# Designing a minibinder for a DUF4276 family protein

The target is a DUF4276 family protein from Eubacteriales.

Target sequence: MAIQMIFCVETNKKADTDSIYLMDAIRHLYIINNQVKISKVYMGSKSKYKSKSVLKEISEKTKAFTFGETKVVYCIDTDEFEKNKKHEKELDDIRQFCEEHGYELLWFCHDVEEVFLGKTISDAQKVQEAEAFRRKRKIEEIQVEMLSSSVKRAHTSNLVQILDKYLLRT

Starting binder sequence: SSPDPDETPAEREARRARLRALLVPMYRLRAVRDGFDLDDPRDARAAERALDRYVDEIVDIYDDEDERWLAGYGDALAREAR

Here is the predicted structure of the unmutated complex.
């Protein structure tokens, strides 16, 4: 019996920097064999989390996977929710939506690059930095504790808290 | 992600054929598990129709990455069945 993991990411397919960090972390920390199918849904922005298009893709991929269970994981940057009530509300709305649908919420505080590079970078640098991160195998230097936080703290993620539920550690 | 939107009908048919070929071993195992006698022409035709229905369902959903996963999963099943 296999498992499908659908990761809903904020990026789009043409500039999918988030997936580089996410996939490197998954492959580094977890056993990924032929019993695990990793699928992605590209939201384009977190505001599209419940758009008709995103929900349609989730439904189609779930229905099409007949080899086991499907688990849906939303991968969301928190942004500066501490300083911005609009961001805080949006994040809470997404959290409630995930709870209502039985989806997991995987967050990066404050964004993916801050978690994996330890610093804020410009949009212009994101593709180059993500490609360099993978090429130089920087994931091997990650402090796993930073990916294991249950509290939204700068430079941390709950990635391990979520994925430990479904995947086996290496 | 979704299949290439610029795909021609001929390219789509070739991809459908590849997906179908990958699924044949899995569907034969399922048919036997479900009590079908594949030497009986009626059961063989029913299994073929079920396969074709599923292939038609996924051809517009599965992309190249999905196809690669199916190939790996099918190979693993075939090794276990030997």
């Amino acid at each position: 019996m296999a498992i499908q993991m659908i990761f809903c990411v904020e990026t789009n397919k043409k500039a999918d920097t988030d997936s580089i960090y996410l996939m490197d972390a998954i492959r580094h920390l977890y056993i990924i064999n032929n019993q695990v199918k990793i699928s992605k849904v590209y939201m384009g922005s977190k505001s599209k989390y419940k758009s008709k298009s995103v929900l349609k893709e989730i439904s189609e991929k779930t229905k099409a996977f007949t080899f086991g269970e499907t688990k849906v994981v939303y991968c969301i940057d928190t942004d500066e929710f501490e300083k911005n009530k609009k961001h805080e509300k949006e994040l809470d709305d997404i959290r409630q939506f995930c709870e209502e649908h039985g989806y997991e919420l995987l967050w990066f505080c404050h964004d993916v690059e801050e978690v994996f590079l330890g610093k804020t970078i410009s949009d212009a640098q994101k593709v180059q930095e993500a490609e360099a991160f993978r090429r130089k195998r920087k994931i091997e230097e990650i402090q796993v504790e930073m990916l294991s936080s249950s509290v939204k703290r700068a430079h941390t993620s709950n990635l391990v808290q979520i994925l430990d539920k479904y995947l086996l550690r290496t | 992600s979704s299949p290439d939107p610029d795909e021609t009908p001929a390219e789509r048919e070739a991809r459908r054929a590849r997906l179908r070929a990958l699924l044949v071993p899995m569907y034969r195992l399922r048919a036997v598990r479900d009590g079908f006698d594949l030497d009986d022409p009626r059961d063989a035709r029913a299994a073929e129709r079920a396969l074709d229905r599923y292939v038609d369902e996924i051809v517009d959903i599965y992309d190249d990455e999905d196809e690669r996963w199916l190939a790996g999963y099918g190979d693993a099943l075939a090794r276990e069945a030997r």

Every structure and binding outcome here is a computer prediction, not a measurement.

## The contacts around target F67

Q: Do the binder substitutions R30L and R53E disrupt its association with the target?

A: No, association is predicted to be promoted, and this mutant becomes the baseline, the design to beat. In binder helix 1, R30 hydrogen-bonds to target T66, including its backbone, and lies against target F67. Leucine gives up those bonds and only grazes F67. Position 53, in helix 2, has no lasting target contact either way. A nonpolar side chain may suit the edge of an aromatic ring, but the contacts do not explain the gain, and neither substitution can claim it alone.

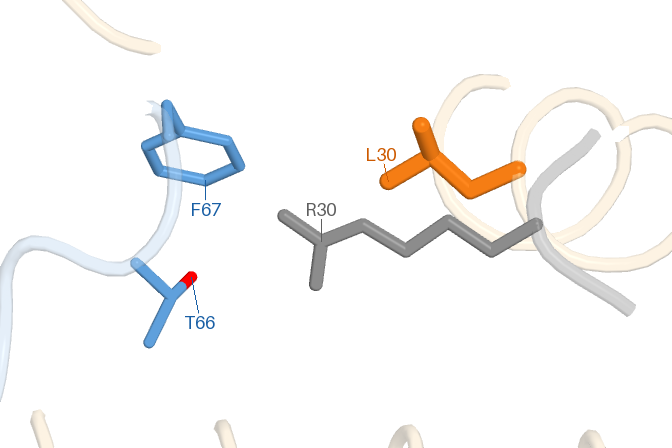
R30L beside target T66 and F67, with the old side chain in gray, the new one in orange and target residues in blue. Here and below, any dashes link polar atoms that lie close in one sampled model; some don't hold up in repeat predictions, and the text doesn't count them.

Q: Would you expect V24E, L30R and Y73F to help this binder engage the target?

A: No, they should hinder engagement. Arginine at 30 recovers its bond to the target's T66 backbone, and F73 in helix 3 reaches target A2 and Q35 as well as F67. Position 24 stays off the target. Binder W69 gains a bond to the target's N34 backbone, but binder Y54 loses F67. Added hydrogen bonds evidently do not guarantee a better prediction, and L30 stays.

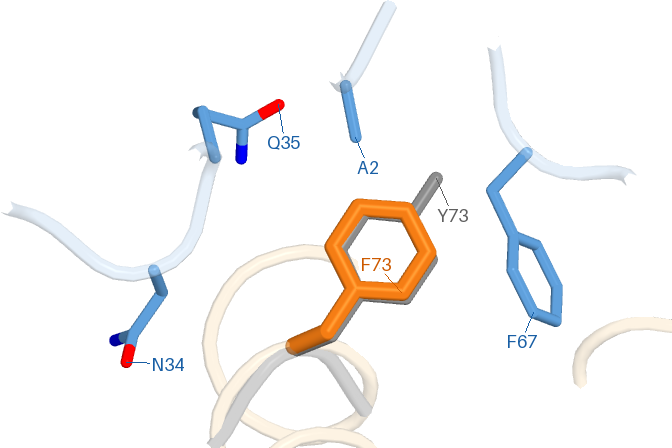
Y73F with target A2, N34, Q35 and F67.

Q: Does the D66Y, W69F, Y73T mutant retain, exceed or fall short of the baseline's binding?

A: It is predicted to fall far short, with no reliable bound arrangement. All three positions lie in helix 3. In the baseline, D66 forms a salt bridge with target K37, and Y73 rests on target F67. W69 nestles among target A2, V36, K37, F65 and F67 and hydrogen-bonds to the V36 backbone. The mutant removes the negative charge, the tryptophan's hydrogen-bond donor and the ring at 73, and any of these losses could matter.

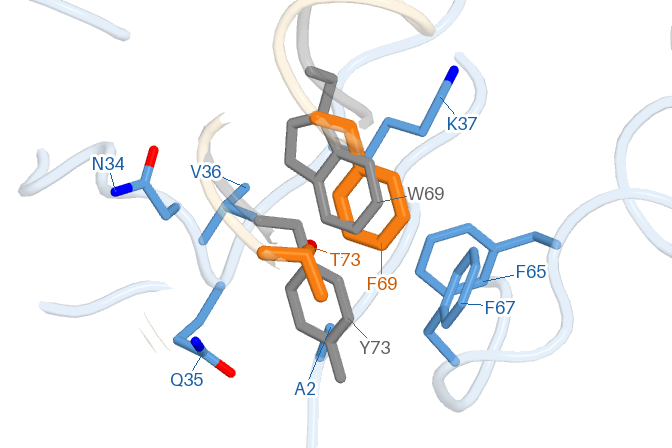
W69F and Y73T, overlaid on the baseline pose, near target A2, V36, K37, F65 and F67.

## The target's E60 to A64 helix and its surroundings

Q: Can you tell me whether D4Y, E57R and D75E improve or worsen binding?

A: They improve predicted binding, and all three join R30L and R53E in the new baseline. In helix 2, E57 only brushes target K63, and arginine brushes both K63 and A64. Position 4, in the opening loop, and position 75, in helix 3, make no stable contact before or after. The binder becomes less negative overall, which might matter, but the contacts offer no clear explanation.

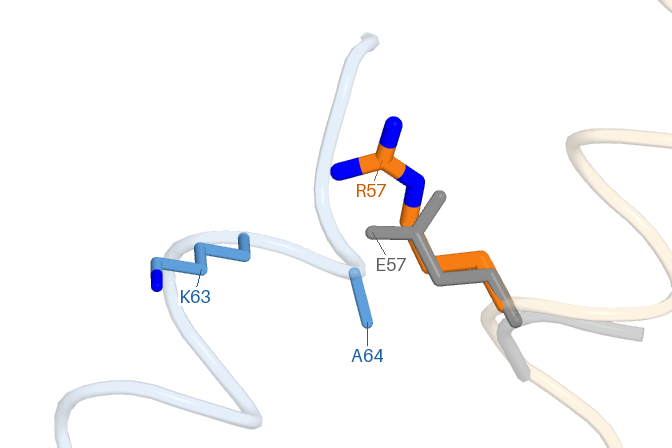
E57R beside target K63 and A64.

Q: Would you be able to tell me whether D52E and I61V damage the interface?

A: No, predicted binding holds, and the baseline is kept. Binder I61, in the loop after helix 2, sits against target E60 and A64. The shorter valine keeps E60 and trades A64 for target K61, so a small branched side chain seems adequate here. Position 52 preserves its charge and stays clear of the target.

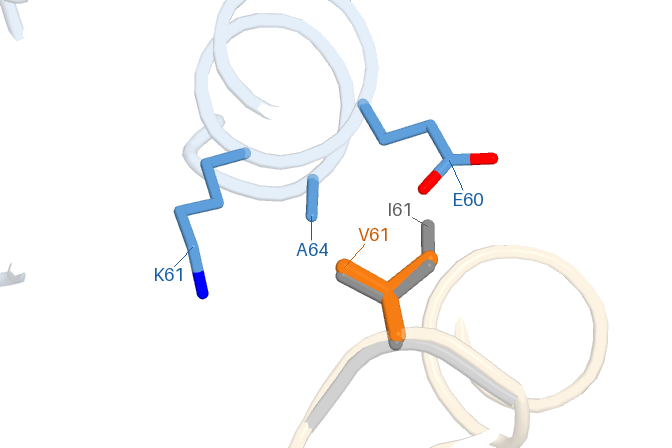
I61V with target E60, K61 and A64.

## Binder helix 3 and the loop before it

Q: What impact do Y54F, W69E and L70W have on binding strength?

A: Predicted strength drops sharply, and no dependable complex emerges. Y54F removes the hydroxyl from a helix 2 residue that bonds to the target's A64 backbone. W69E puts a charge where a large ring covered a mostly nonpolar surface, and L70W adds bulk where leucine met target F67. Burying a carboxylate is usually costly, which makes W69E a plausible culprit, though an unproven one.

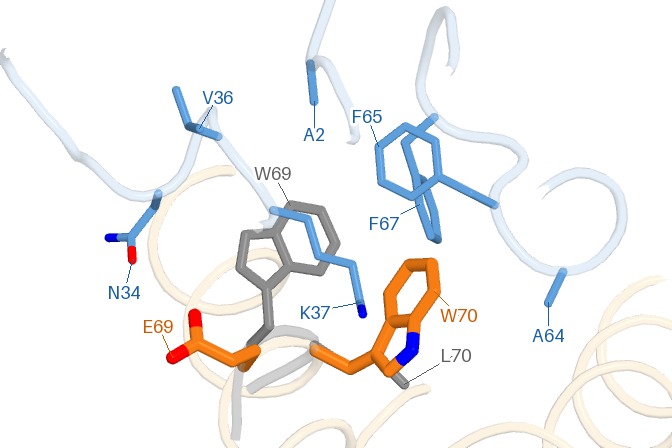
W69E and L70W, overlaid on the baseline pose, near target V36, K37, F65 and F67.

Q: Do I61Y, W69F and Y73L disrupt association with the target?

A: Yes, association is predicted to be severely disrupted, leaving the binder without a trustworthy placement. Phenylalanine at 69 is smaller than tryptophan and cannot bond to the target's V36 backbone. Leucine replaces the ring that met target F67, while tyrosine enlarges the loop residue beside target E60 and A64. Keeping these positions largely hydrophobic is apparently not enough.

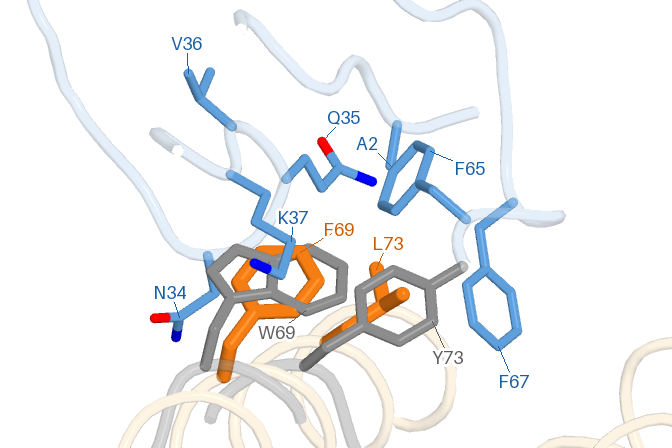
W69F and Y73L near target A2, V36, K37, F65 and F67.

Q: Would you expect V24R and I61V to help the binder engage?

A: No, modelled engagement seems unaffected, so neither is adopted. Valine at 61 again keeps target E60 and lets go of A64, this time without reaching target K61. Position 24, in helix 1, has no persistent target contact as valine or arginine. The contact between binder I61 and target A64 looks dispensable.

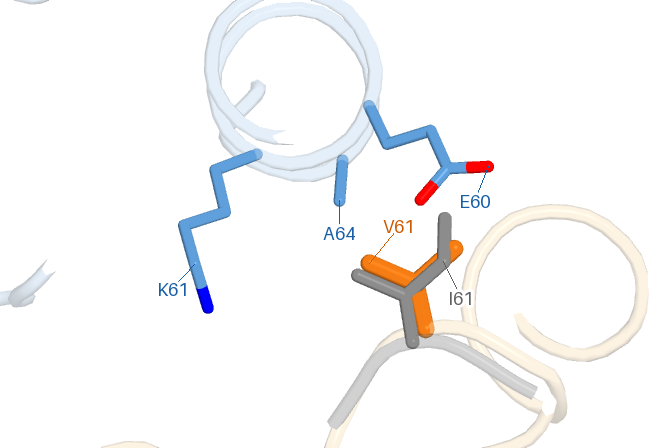
I61V near target E60, K61 and A64.

Q: Does the L23G, I61V mutant retain, exceed or fall short of the baseline's binding?

A: It falls short in the prediction. V61 meets target E60 and K61, and position 23 has no steady target contact in either form. Elsewhere, binder Y54 and Y62 lose their bonds to the target's A64 backbone and Y54 leaves target T66, while binder Y27 picks up F67. Since I61V is tolerated in two other mutants, suspicion falls on L23G. Glycine favors helices poorly and may loosen helix 1, shifting the residues that do touch the target.

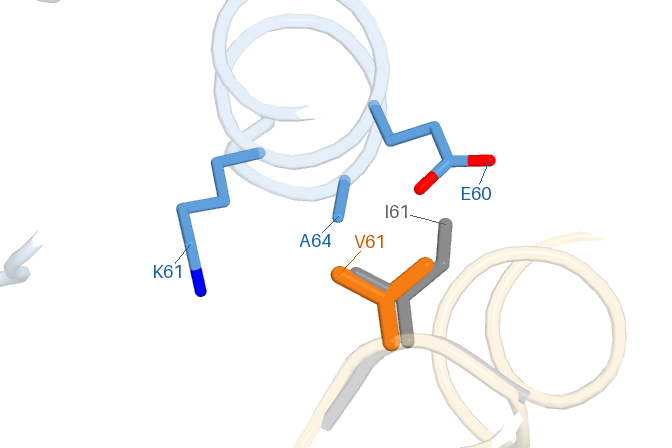
I61V alongside target E60, K61 and A64.

Q: Can you tell me whether I61P and W69Y improve or worsen binding?

A: They greatly worsen predicted binding. Proline, which restricts the loop's backbone, only skims target E60, K61 and A64. Tyrosine at 69 keeps target K37 and F65 but leaves A2, V36 and F67, touching N34 and bonding to its backbone instead of V36's. A new backbone bond from binder S1 to target E60 does not rescue the mutant. Tyrosine seems a poor match for the space tryptophan fills, although proline may share the blame.

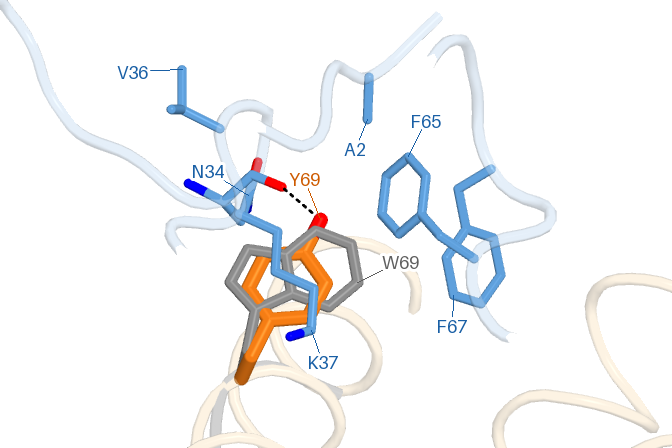
W69Y with target A2, N34, V36, K37, F65 and F67.

## Binder helix 2 and target K63 to F67

Q: Would you be able to tell me whether Y54F and A76G damage the interface?

A: No, binding is expected to hold, and the baseline stands. F54 stays on target F67 but loses T66 and the bond to the A64 backbone. Binder I58 and I61 also leave A64, and binder Y62 loses its bond there. In helix 3, G76 retains only a faint touch on target N34. That so much can go suggests that the hydroxyl at 54 and the A64 contacts are not essential.

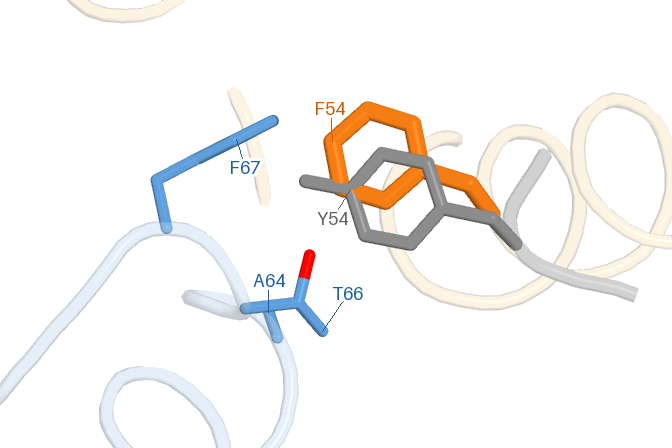
Y54F with target A64, T66 and F67.

Q: What impact do R57H, I61M and Y73G have on binding strength?

A: Computed strength falls steeply, and the binder finds no convincing position. Histidine and methionine alter the residues that face the target's E60 to A64 stretch. Y73G removes an entire ring from target F67 and places a flexible residue within helix 3. That seems the likeliest cause, but the substitutions are not separated.

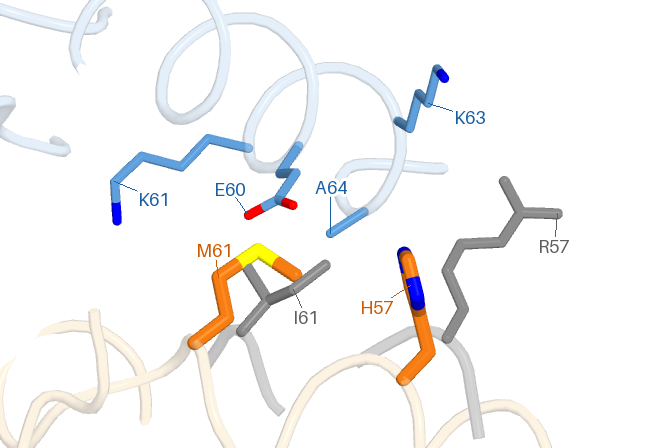
I61M and R57H near target E60, K61, K63 and A64.

Q: Do Y54F, R57F and A76G disrupt association with the target?

A: Yes, modelled association weakens. Y54F and A76G together are neutral, so the difference points to R57F, at least in their company. F57 presses on target K63 and A64, which arginine only brushes. F54 now meets target A64 and T66 instead of F67, binder Y62 loses target K37, and G76 hardly reaches target N34. Binder L23, W69 and Y73 gain contacts, yet the new ring may nudge the interface into a less favorable fit.

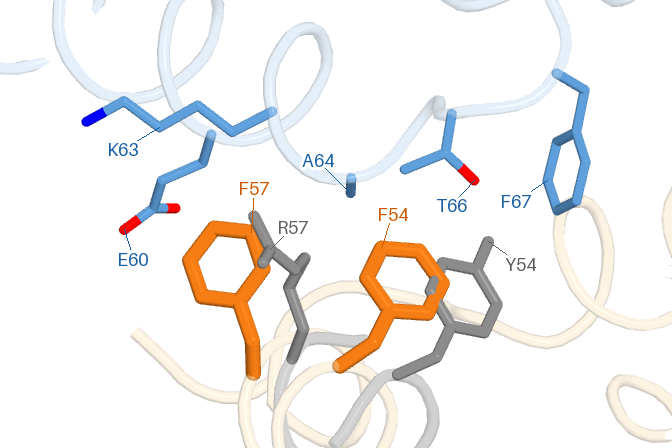
Y54F and R57F with target K63, A64, T66 and F67.

## Binder helix 3 and the flanking contacts

Q: Would you expect L30K, R57Q and L70A to help the binder engage?

A: No, they should hinder engagement badly. K30 lies against target T66 and F67, and Q57 bonds to the target's K63 backbone, but alanine at 70 no longer reaches F67. Binder L23 and Y27 move onto that ring, while binder W69 loses target A2 and binder Y62 leaves target A64. L70 may help seat helix 3, though a charge at 30 beside F67 could also contribute to the loss.

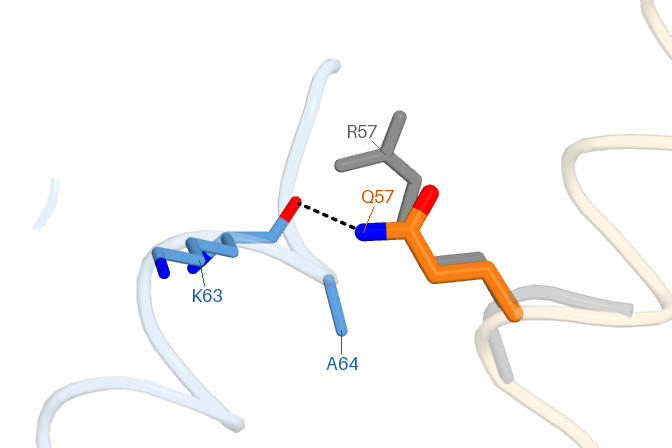
R57Q beside target K63 and A64.

Q: Does the D66K, L70R, Y73F mutant retain, exceed or fall short of the baseline's binding?

A: It is predicted to fall well short, with no credible docked structure. D66K turns the salt bridge with target K37 into a meeting of like charges. L70R puts a charged group where leucine touched target F67. Either seems more disruptive than losing the hydroxyl at 73, though Y73F also appears in an earlier weakened mutant.

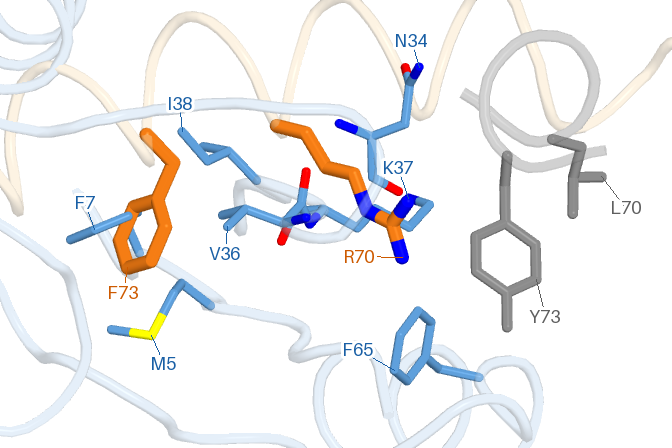
Y73F and L70R, overlaid on the baseline pose, near target N34, V36, K37 and F65.

Q: Can you tell me whether L70N, G72A and Y73E improve or worsen binding?

A: They worsen predicted binding drastically, and the placement becomes uncertain. Binder L70 and Y73 both cover target F67, and polar asparagine and charged glutamate are poor partners for its ring. G72 forms a backbone hydrogen bond with target N34, an approach that an added methyl group might crowd.

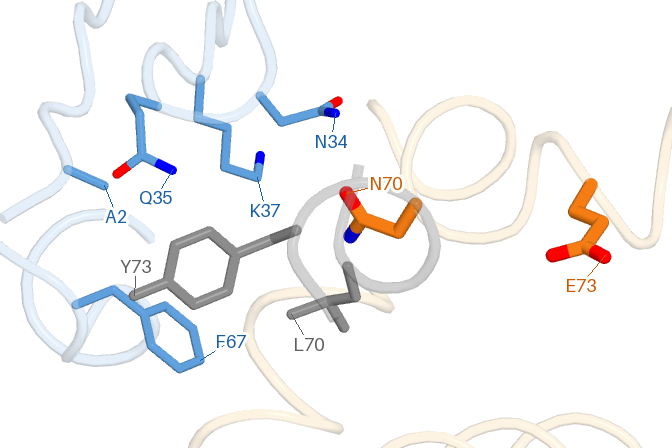
Y73E and L70N, overlaid on the baseline pose, near target A2, N34, K37 and F67.

Q: Would you be able to tell me whether R57Y, A76M and R79N damage the interface?

A: No, predicted binding holds, without displacing the baseline. Y57 settles on target K63 and A64, M76 extends from target N34 to Q35, and binder Y73 gains target A2. N79 gives up arginine's slight touch on N34. A ring at 57 is therefore tolerable in some settings, but the extra packing brings no net benefit.

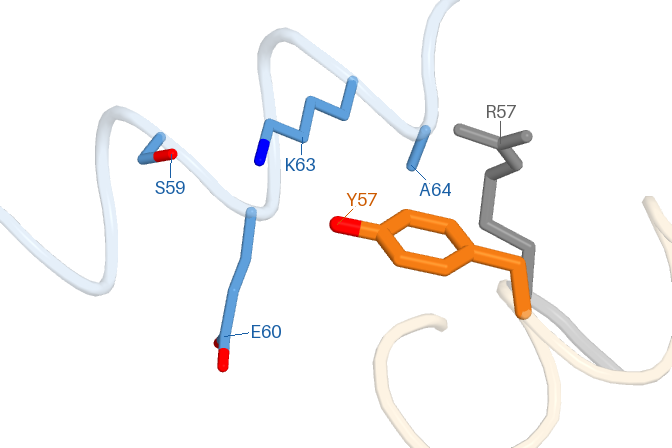
R57Y with target S59, E60, K63 and A64.

## The whole interface

The best design carries D4Y, R30L, R53E, E57R and D75E. It is predicted to bind better than the start, with a confidently modelled interface.

Final binder sequence: SSPYPDETPAEREARRARLRALLVPMYRLLAVRDGFDLDDPRDARAAERALDEYVDRIVDIYDDEDERWLAGYGEALAREAR

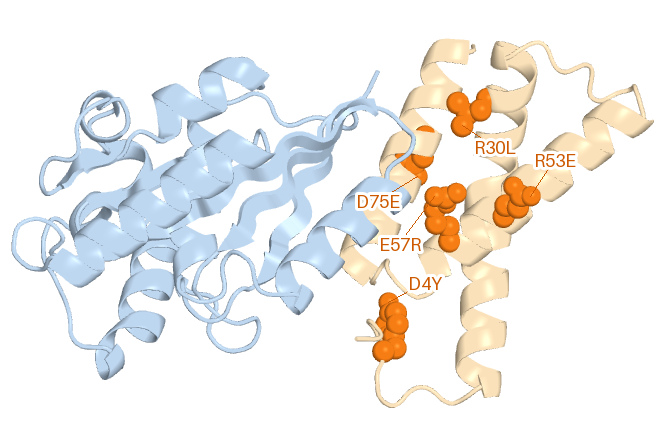
The final complex, with the target in pale blue, the binder in pale orange and side chains that differ from the start as orange spheres.

The predictions favor a nonpolar cover over target F67, supplied by binder M26, L30, Y54, L70 and Y73. They favor tryptophan at 69, spanning target A2, V36, K37, F65 and F67 and bonding to the V36 backbone, along with leucine at 70 and tyrosine at 73. Every mutant altering one of these three fares worse, although none changes it alone. Around this core, binder D66 and D63 pair with target K37 and K13, binder Y62 bonds to the target's A64 backbone, and binder G72 bonds to target N34.

The edges appear more forgiving, accepting valine at 61, phenylalanine at 54, and glycine or methionine at 76. The predictions argue against shrinking or charging the nonpolar core, removing the acid at 66, or putting glycine at 23. They also give little reason to add peripheral contacts for their own sake.